# Substitutions in a minibinder against a Ferrimonas chorismate pyruvate-lyase

The binder covered a surface of the probable chorismate pyruvate-lyase from Ferrimonas where the target's N-terminal helices and loops lie beside several β-strands. It was a helical minibinder of 67 residues, and each variant was made from, and compared with, the best design up to that point, called the working design. All structures and outcomes described here were predicted by modelling, and none was measured in an experiment.

Target sequence: MQALIAAMEQPLPPALASWLQDRNSLTLRLKTQCRQFDVQRLAEGRELALDSGPGWQVGDPLWQREVLLLLDGVPWVYALTEVPLATLAAGDIDFPSLGERPLGELLFTNDRLSRGELHLTRHDHKSRAGRVALELGQNFSEPLWGRSRQFTLSGRPLRVNEIFLPAAEQALKAGLD

Starting binder sequence: SMSDEELERMLDEMFNKMPEIHLEFLLRRAEKEMAEAKRRGNKEEIRFLRIVLKVLRRVLRRKRRNQ

In silico complex, binder last:
Amino acid sequence: MQALIAAMEQPLPPALASWLQDRNSLTLRLKTQCRQFDVQRLAEGRELALDSGPGWQVGDPLWQREVLLLLDGVPWVYALTEVPLATLAAGDIDFPSLGERPLGELLFTNDRLSRGELHLTRHDHKSRAGRVALELGQNFSEPLWGRSRQFTLSGRPLRVNEIFLPAAEQALKAGLD
Amino acid sequence: SMSDEELERMLDEMFNKMPEIHLEFLLRRAEKEMAEAKRRGNKEEIRFLRIVLKVLRRVLRRKRRNQ
């Protein structure tokens, strides 16, 4: 109840609204905001699901990939890709071989990919994204805004989560001045 | 105290200024809170959330119709 009331009283920041609602490639749009775009891998491997998702329940095995998207050396986005093992086994994209390549380009150029609905998410200090922000020295008082999008690859689901870090929010607010 | 009709009018005005994706987030949250309120038998929260859900759904239908 308290969190719902807080969310009603704290509107989506205008600086982020356009970005969070954008149904096109976040990676391509981020590249327009910098001279140098980099992907830094934080973690990759098989993990047990901590929540339910498209085609899985809590405790199901997933392949997960965590990256930072860096604009001119500054981390703007924490991204988490969640792939059920059945989707991984289908083999249309070799997710473990991605290394530090931008996933958005591969997903948006794959003709067997269909894009699902976008959902807003919030991430407090206890969340993985919140802890990553703090480890990067990016402090915040309000939960971070992110988005979750389901994709279907040859009829099999996966989920991509993209969370805007404090540095991104500050840069986007400064750009509105 | 505020009547249900006054609360509904206030919520409609507030939600109408929000983008659709934010309203969809609030709807998902309010549905989760309603399930918890019912599980606990909290009649005051159930009444409040019924109004919130009614107005959220109404505003979302209105915004989707205007697209």
């Amino acid at each position: 109840m308290q969190a719902l009331i807080a969310a009603m009283e704290q509107p989506l920041p205008p600086a982020l609204a356009s970005w969070l609602q954008d149904r096109n490639s976040l990676t391509l749009r981020l590249k327009t905001q910098c001279r140098q775009f980099d992907v830094q891998r934080l973690a990759e491997g098989r993990e047990l699901a901590l929540d339910s998702g498209p085609g899985w329940q809590v405790g199901d095995p997933l392949w997960q990939r965590e990256v930072l998207l860096l604009l001119d050396g500054v981390p703007w986005v924490y991204a988490l890709t969640e792939v059920p093992l059945a989707t991984l086994a289908a083999g249309d994209i070799d997710f473990p071989s991605l290394g530090e390549r931008p996933l958005g380009e591969l997903l948006f150029t794959n003709d067997r990919l269909s894009r699902g609905e976008l959902h807003l998410t919030r991430h407090d200090h206890k969340s993985r994204a919140g802890r990553v922000a703090l480890e990067l020295g990016q402090n915040f008082s309000e939960p971070l805004w992110g988005r979750s999008r389901q994709f279907t690859l040859s009829g099999r689901p996966l989920r991509v989560n993209e969370i805007f870090l404090p540095a991104a929010e500050q840069a986007l607010k400064a750009g509105l001045d | 105290s505020m009547s249900d009709e006054e609360l509904e009018r206030m919520l409609d005005e507030m939600f109408n200024k929000m983008p659709e994706i934010h309203l969809e987030f609030l709807l998902r949250r309010a549905e989760k809170e309603m399930a918890e309120a019912k599980r606990r038998g909290n009649k005051e929260e159930i009444r409040f959330l019924r109004i919130v859900l009614k107005v959220l759904r109404r505003v979302l239908r209105r915004k989707r119709r205007n697209q």

## The second helix and the target's strands

Changing binder Ala35 to Gly left predicted binding about the same. This position in the second helix made no steady contact with the target in either form, and the starting sequence remained the working design.

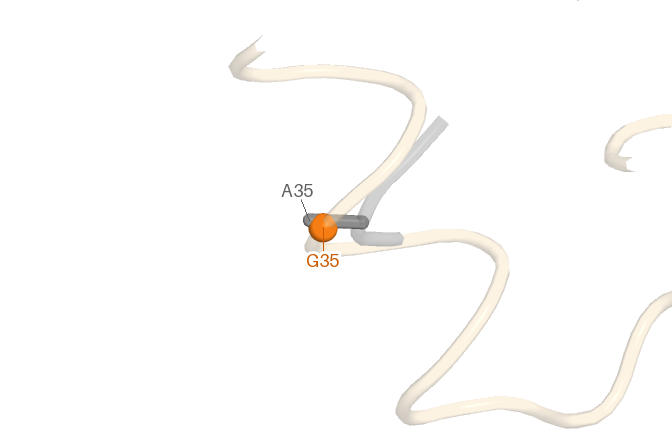
Ala35 to Gly is shown with the old side chain in gray and the new one in orange, with no target residue (blue in the close-ups) near enough to be drawn. Only one of the repeated predictions is pictured each time, with dashes for its possible hydrogen bonds; only those that persist from model to model count as bonds in the text.

Binder Phe25 to Met was neither favored nor disfavored by the calculation. From the second helix, the phenylalanine lay against target Leu120, Thr121, Arg122 and Trp145, whereas methionine reached only Leu120 and Trp145. Binder Pro19 also came into contact with target Leu12, which may have offset the smaller footprint. Phe25 was retained.

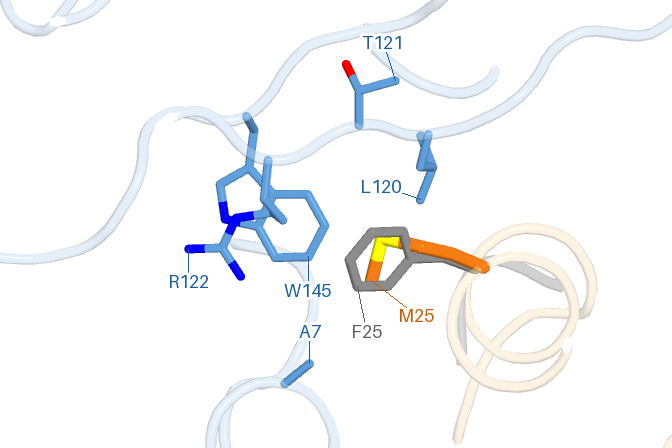
Phe25 to Met is shown with target Ala7, Leu120, Thr121, Arg122 and Trp145.

## Around the target's first helix and the following loop

Replacing binder Met14 with Lys gave a predicted gain. The methionine, in the binder's first helix, had rested against target Met8, and the lysine instead formed a salt bridge with target Glu9. A long, positively charged side chain plausibly suited a position within reach of an acidic residue. This variant became the working design.

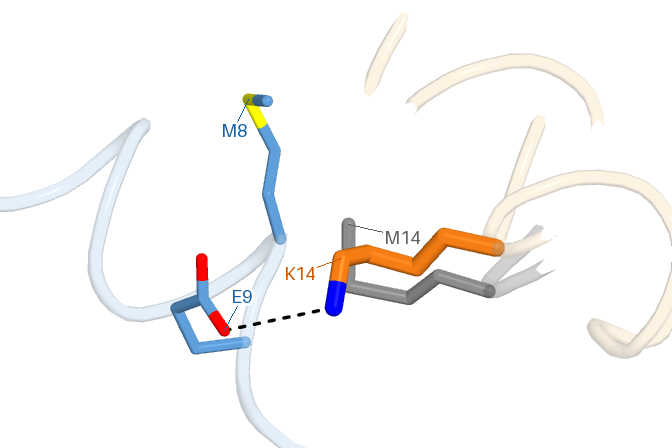
Met14 to Lys is shown beside target Met8 and Glu9.

With binder His22 changed to Phe, computed binding held level. The histidine, in the second helix, had made a hydrogen bond to the backbone of target Ala7 and touched Pro11 and Leu12. Phenylalanine gave up the bond, kept both loop contacts and added target Leu120 and Trp145. Elsewhere, binder Glu33 gained contact with target Met1, and binder Met18 lost contact with target Met8. These exchanges appeared to balance, and the substitution was not adopted.

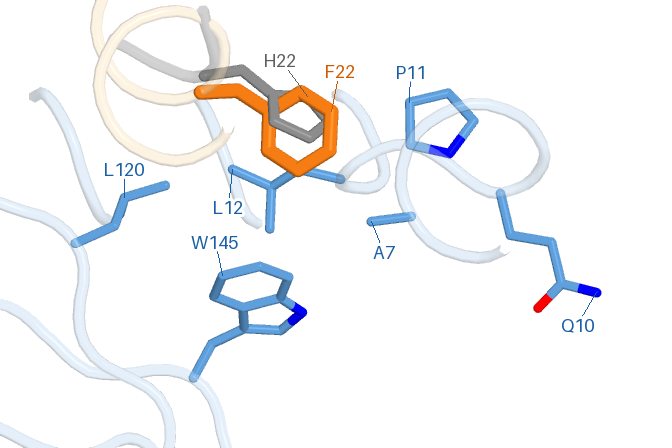
His22 to Phe is shown among target Ala7, Gln10, Pro11, Leu12, Leu120 and Trp145.

## Across the binder's helices

Binder Val55 to Ala made no appreciable difference to the prediction. Neither side chain at this third-helix position touched the target consistently, and the working design kept its valine.

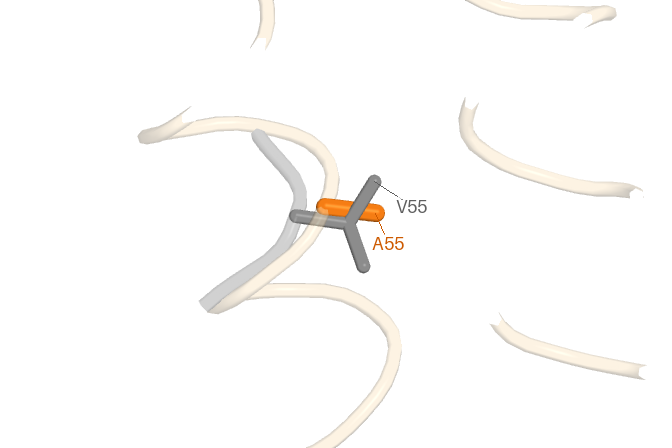
Val55 to Ala is shown with no target residue close enough to be drawn.

A variant combining binder Leu26 to Ser, Arg28 to Ala, Phe48 to Gln and Leu49 to Ala produced a large predicted loss. Leu26 had covered target Ala7 and Met8, Arg28 had hydrogen-bonded to target His119, and Phe48 and Leu49 had both lain against target Met1. After the changes, the binder could no longer be placed on the target with confidence. Removing three hydrophobic side chains probably stripped away much of the packing around the target's N-terminus, although no single substitution could be blamed. The variant was discarded.

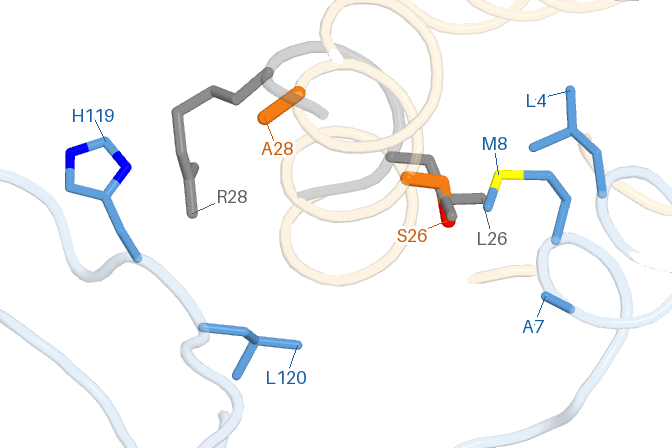
Leu26 to Ser and Arg28 to Ala are shown with target Leu4, Ala7, Met8, His119 and Leu120.

A variant combining binder Met10 to Ala, His22 to Phe, Glu45 to Asp and Val55 to Ala was favored by the calculation. Binder positions 10 and 55 had no steady target contact before or after, and Asp45 touched target Met1 as the glutamate had. Phe22 again traded the backbone hydrogen bond for packing against target Leu120 and Trp145, with the same accompanying changes at binder Glu33 and Met18. Because Phe22 and Ala55 had each been neutral alone, the contacts did not identify the source of the gain. All four substitutions were carried forward.

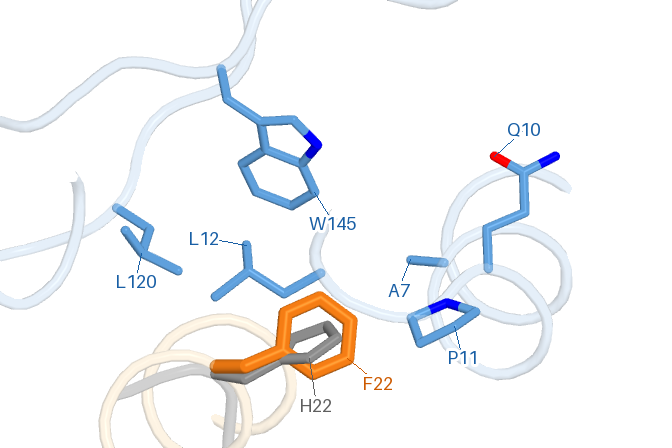
His22 to Phe, from the combined variant, is shown with target Ala7, Gln10, Pro11, Leu12, Leu120 and Trp145.

When binder Phe25 to Met was repeated in this working design, computed binding went down. Methionine held on to target Leu120 and Trp145 but lost Arg122. Unlike the earlier, neutral case, no new contact from binder Pro19 appeared, suggesting that the cost of removing the ring depended on the surrounding sequence. Phe25 stayed.

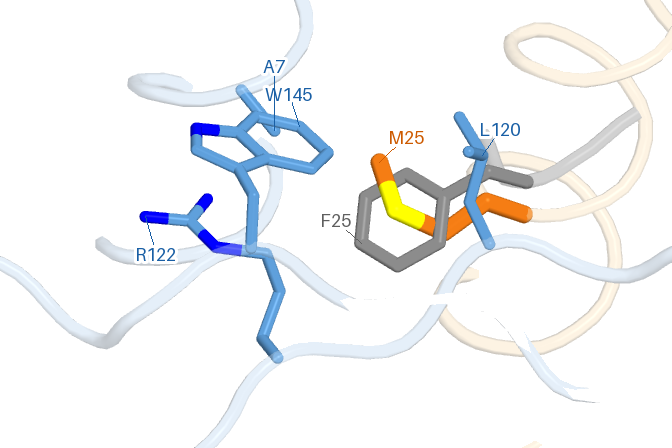
Phe25 to Met is shown against target Ala7, Leu120, Arg122 and Trp145.

## The target's N-terminal segment

Binder Arg29 to Met brought a predicted gain. The arginine, in the second helix, had only grazed target Ala3 and Leu4, while methionine settled against both. A flexible, uncharged side chain was probably a better match for these nonpolar residues than a guanidinium group. Met29 entered the working design.

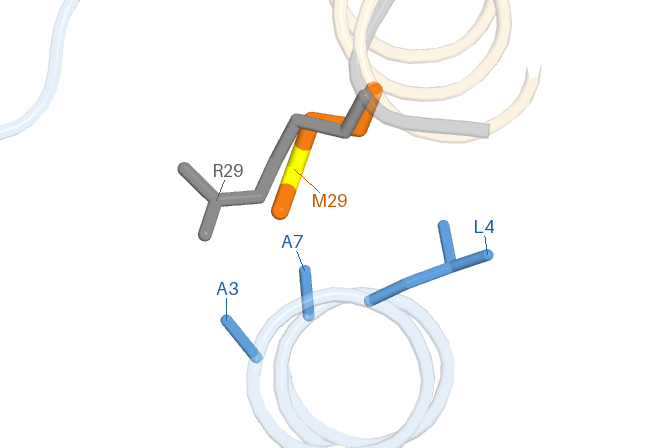
Arg29 to Met is shown next to target Ala3, Leu4 and Ala7.

Binder Val52 to Trp was strongly disfavored by the calculation. From the third helix, valine had touched only target Met8, and tryptophan spread over target Met1, Leu4, Ile5 and Met8. Binder Lys14 also gained contact with target Met8, while binder Glu33 lost its packing against target Met1. The bulky indole may have crowded an already filled space, so that touching more residues did not mean a better fit. Val52 was kept.

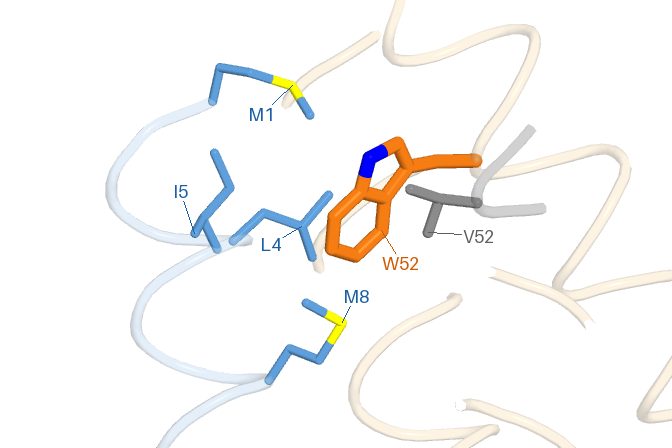
Val52 to Trp is shown with target Met1, Leu4, Ile5 and Met8.

## The central helix and the margins of the interface

Substituting binder Arg28 with Thr had little effect on computed binding. The arginine had lain against target His119 and formed hydrogen bonds to it and to the backbone of target Leu120, whereas threonine made no steady contact. Those bonds may have been worth little overall, as is common when water can satisfy the same polar groups. The working design was unchanged.

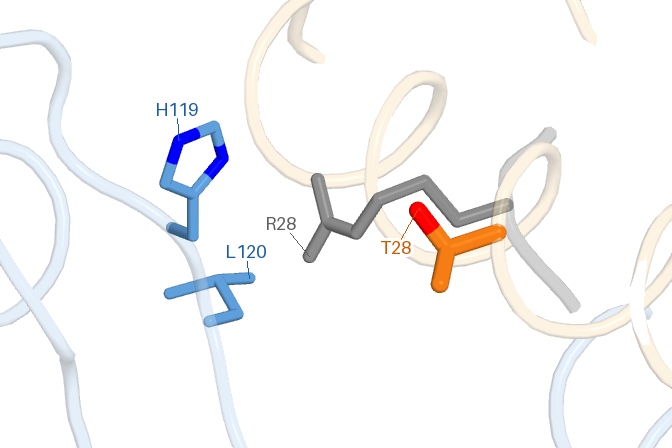
Arg28 to Thr is shown beside target His119 and Leu120.

Made together, binder Phe22 to His, Phe25 to Met, Met29 to Gln and Ala35 to Gly resulted in a predicted loss. His22 no longer reached target Leu120, and Gln29 kept target Leu4 but lost Ala3. Met25 preserved the phenylalanine's partners this time, Gly35 stayed clear of the target, and binder Pro19 gained contact with target Leu12. Poorer nonpolar packing along the second helix was a likely cause, but the individual shares could not be separated. None of the four was adopted.

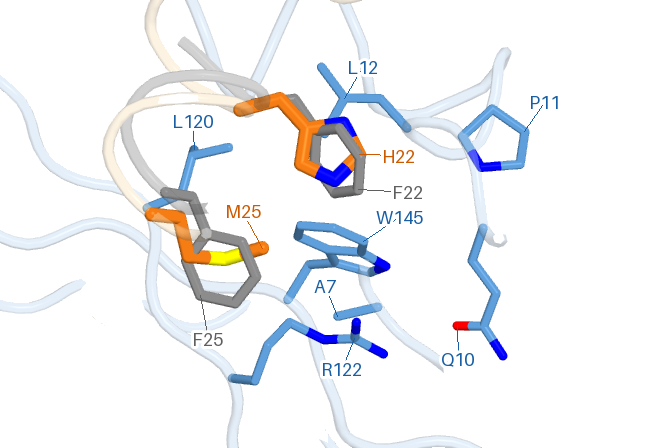
Phe22 to His and Phe25 to Met are shown among target Ala7, Gln10, Pro11, Leu12, Leu120, Arg122 and Trp145.

Returning binder Asp45 to Glu left the prediction essentially where it was. Both acidic side chains touched target Met1 from the third helix, so the extra methylene group seemed unimportant. Asp45 remained in place.

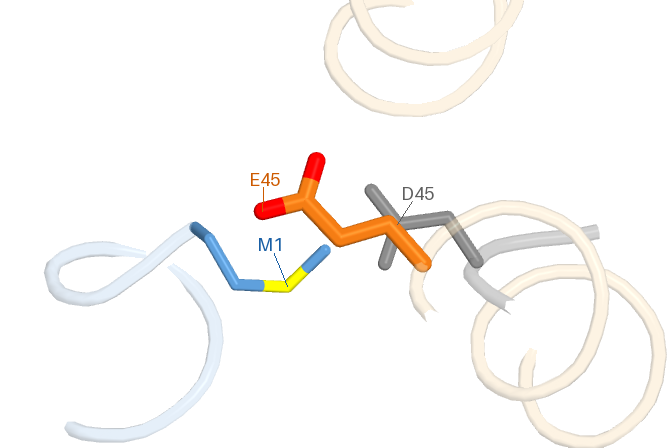
Asp45 to Glu is shown with target Met1.

For binder Ile21 to Met, the calculation showed no clear preference. Either residue, near the start of the second helix, contacted target Gln21, Leu118 and Leu120, and binder Phe25 additionally touched target Thr121 in the variant. The site appeared to accept both branched and unbranched hydrophobic side chains of this size. Ile21 was retained.

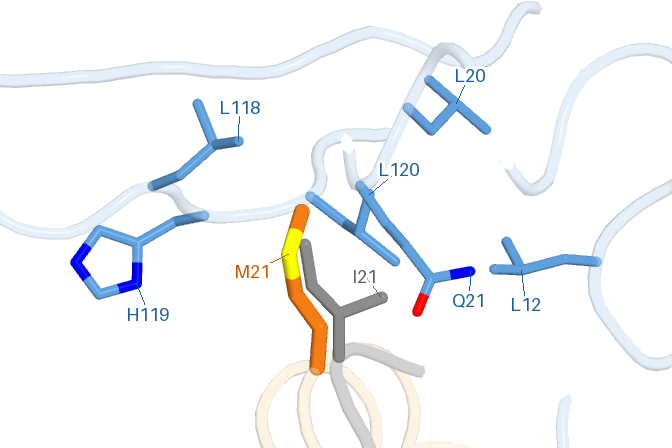
Ile21 to Met is shown with target Leu12, Leu20, Gln21, Leu118, His119 and Leu120.

On changing binder Met29 to Tyr, computed binding went down. Tyrosine maintained contact with target Ala3 and Leu4 and added Ala7, but binder Glu33 lost its packing against target Met1. The rigid ring may have fitted the target helix less easily than methionine and disturbed the neighboring contact. The working design kept Met29.

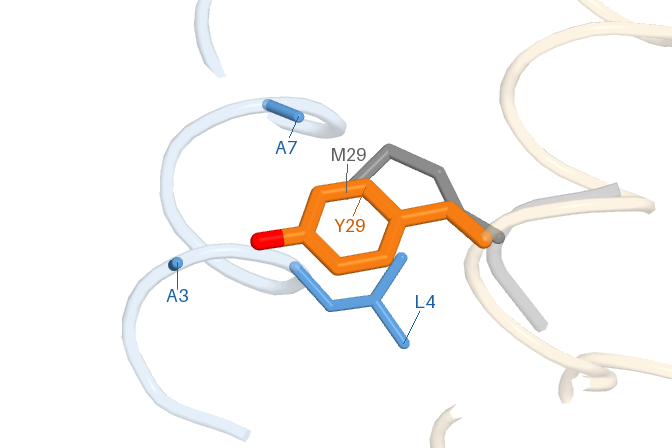
Met29 to Tyr is shown against target Ala3, Leu4 and Ala7.

Binder Arg28 to Ser yielded neither a predicted gain nor a loss. Like threonine, serine gave up the interactions with target His119 and Leu120, supporting the inference that they contributed little. Arg28 was left as it was.

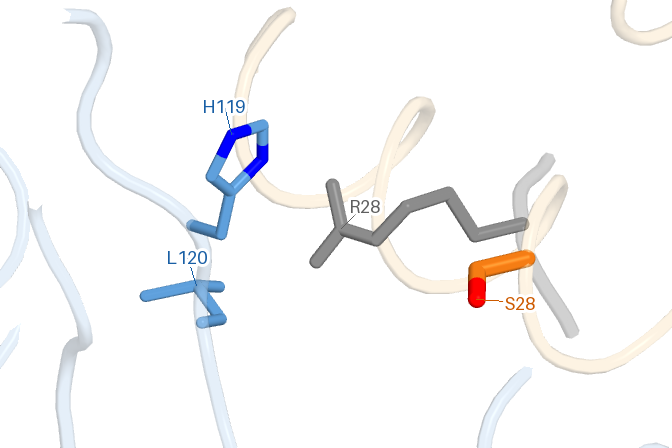
Arg28 to Ser is shown near target His119 and Leu120.

## The complete interface

The best design overall was the working design obtained with Arg29 to Met, which also carried Met10 to Ala, Met14 to Lys, His22 to Phe, Glu45 to Asp and Val55 to Ala. It showed a large predicted gain over the start, and its interface was modelled with confidence.

Final binder sequence: SMSDEELERALDEKFNKMPEIFLEFLLRMAEKEMAEAKRRGNKEDIRFLRIVLKALRRVLRRKRRNQ

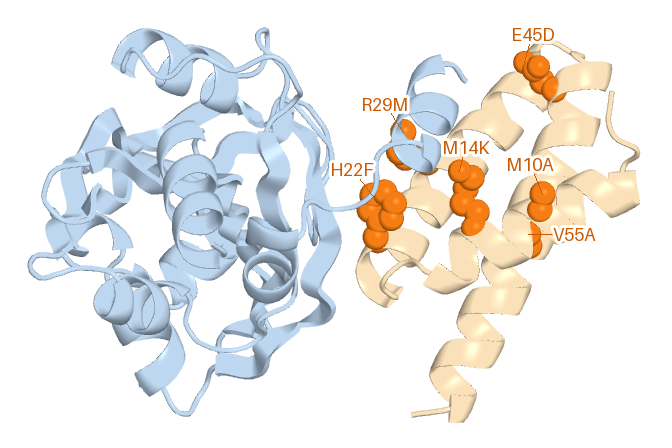
The whole final complex is shown with the target in pale blue, the binder in pale orange and the side chains that differ from the start as orange spheres.

The predictions favored a largely hydrophobic face on the binder's second helix. At one end, Ile21, Phe22 and Phe25 together covered the patch around target Leu12, Leu120 and Trp145. Binder position 21 accepted isoleucine or methionine, position 25 was more reliably served by phenylalanine than by methionine, and phenylalanine at position 22 was favored only as part of a combination. Further along, binder Leu26, Met29 and Ala30 covered the target's first helix, with flexible, nonpolar methionine preferred at position 29 over arginine or tyrosine.

Around this core, binder Phe15 and Val52 met target Met8, while binder Glu33, Asp45, Phe48 and Leu49 gathered around target Met1. Lysine was preferred to methionine at binder position 14, although its salt bridge with target Glu9 was not among the final design's steady contacts. Binder position 28 tolerated small polar residues, and position 45 took either acid. The calculations argued against tryptophan at binder position 52, tyrosine at position 29, and replacing several hydrophobic interface residues at once with small or polar ones.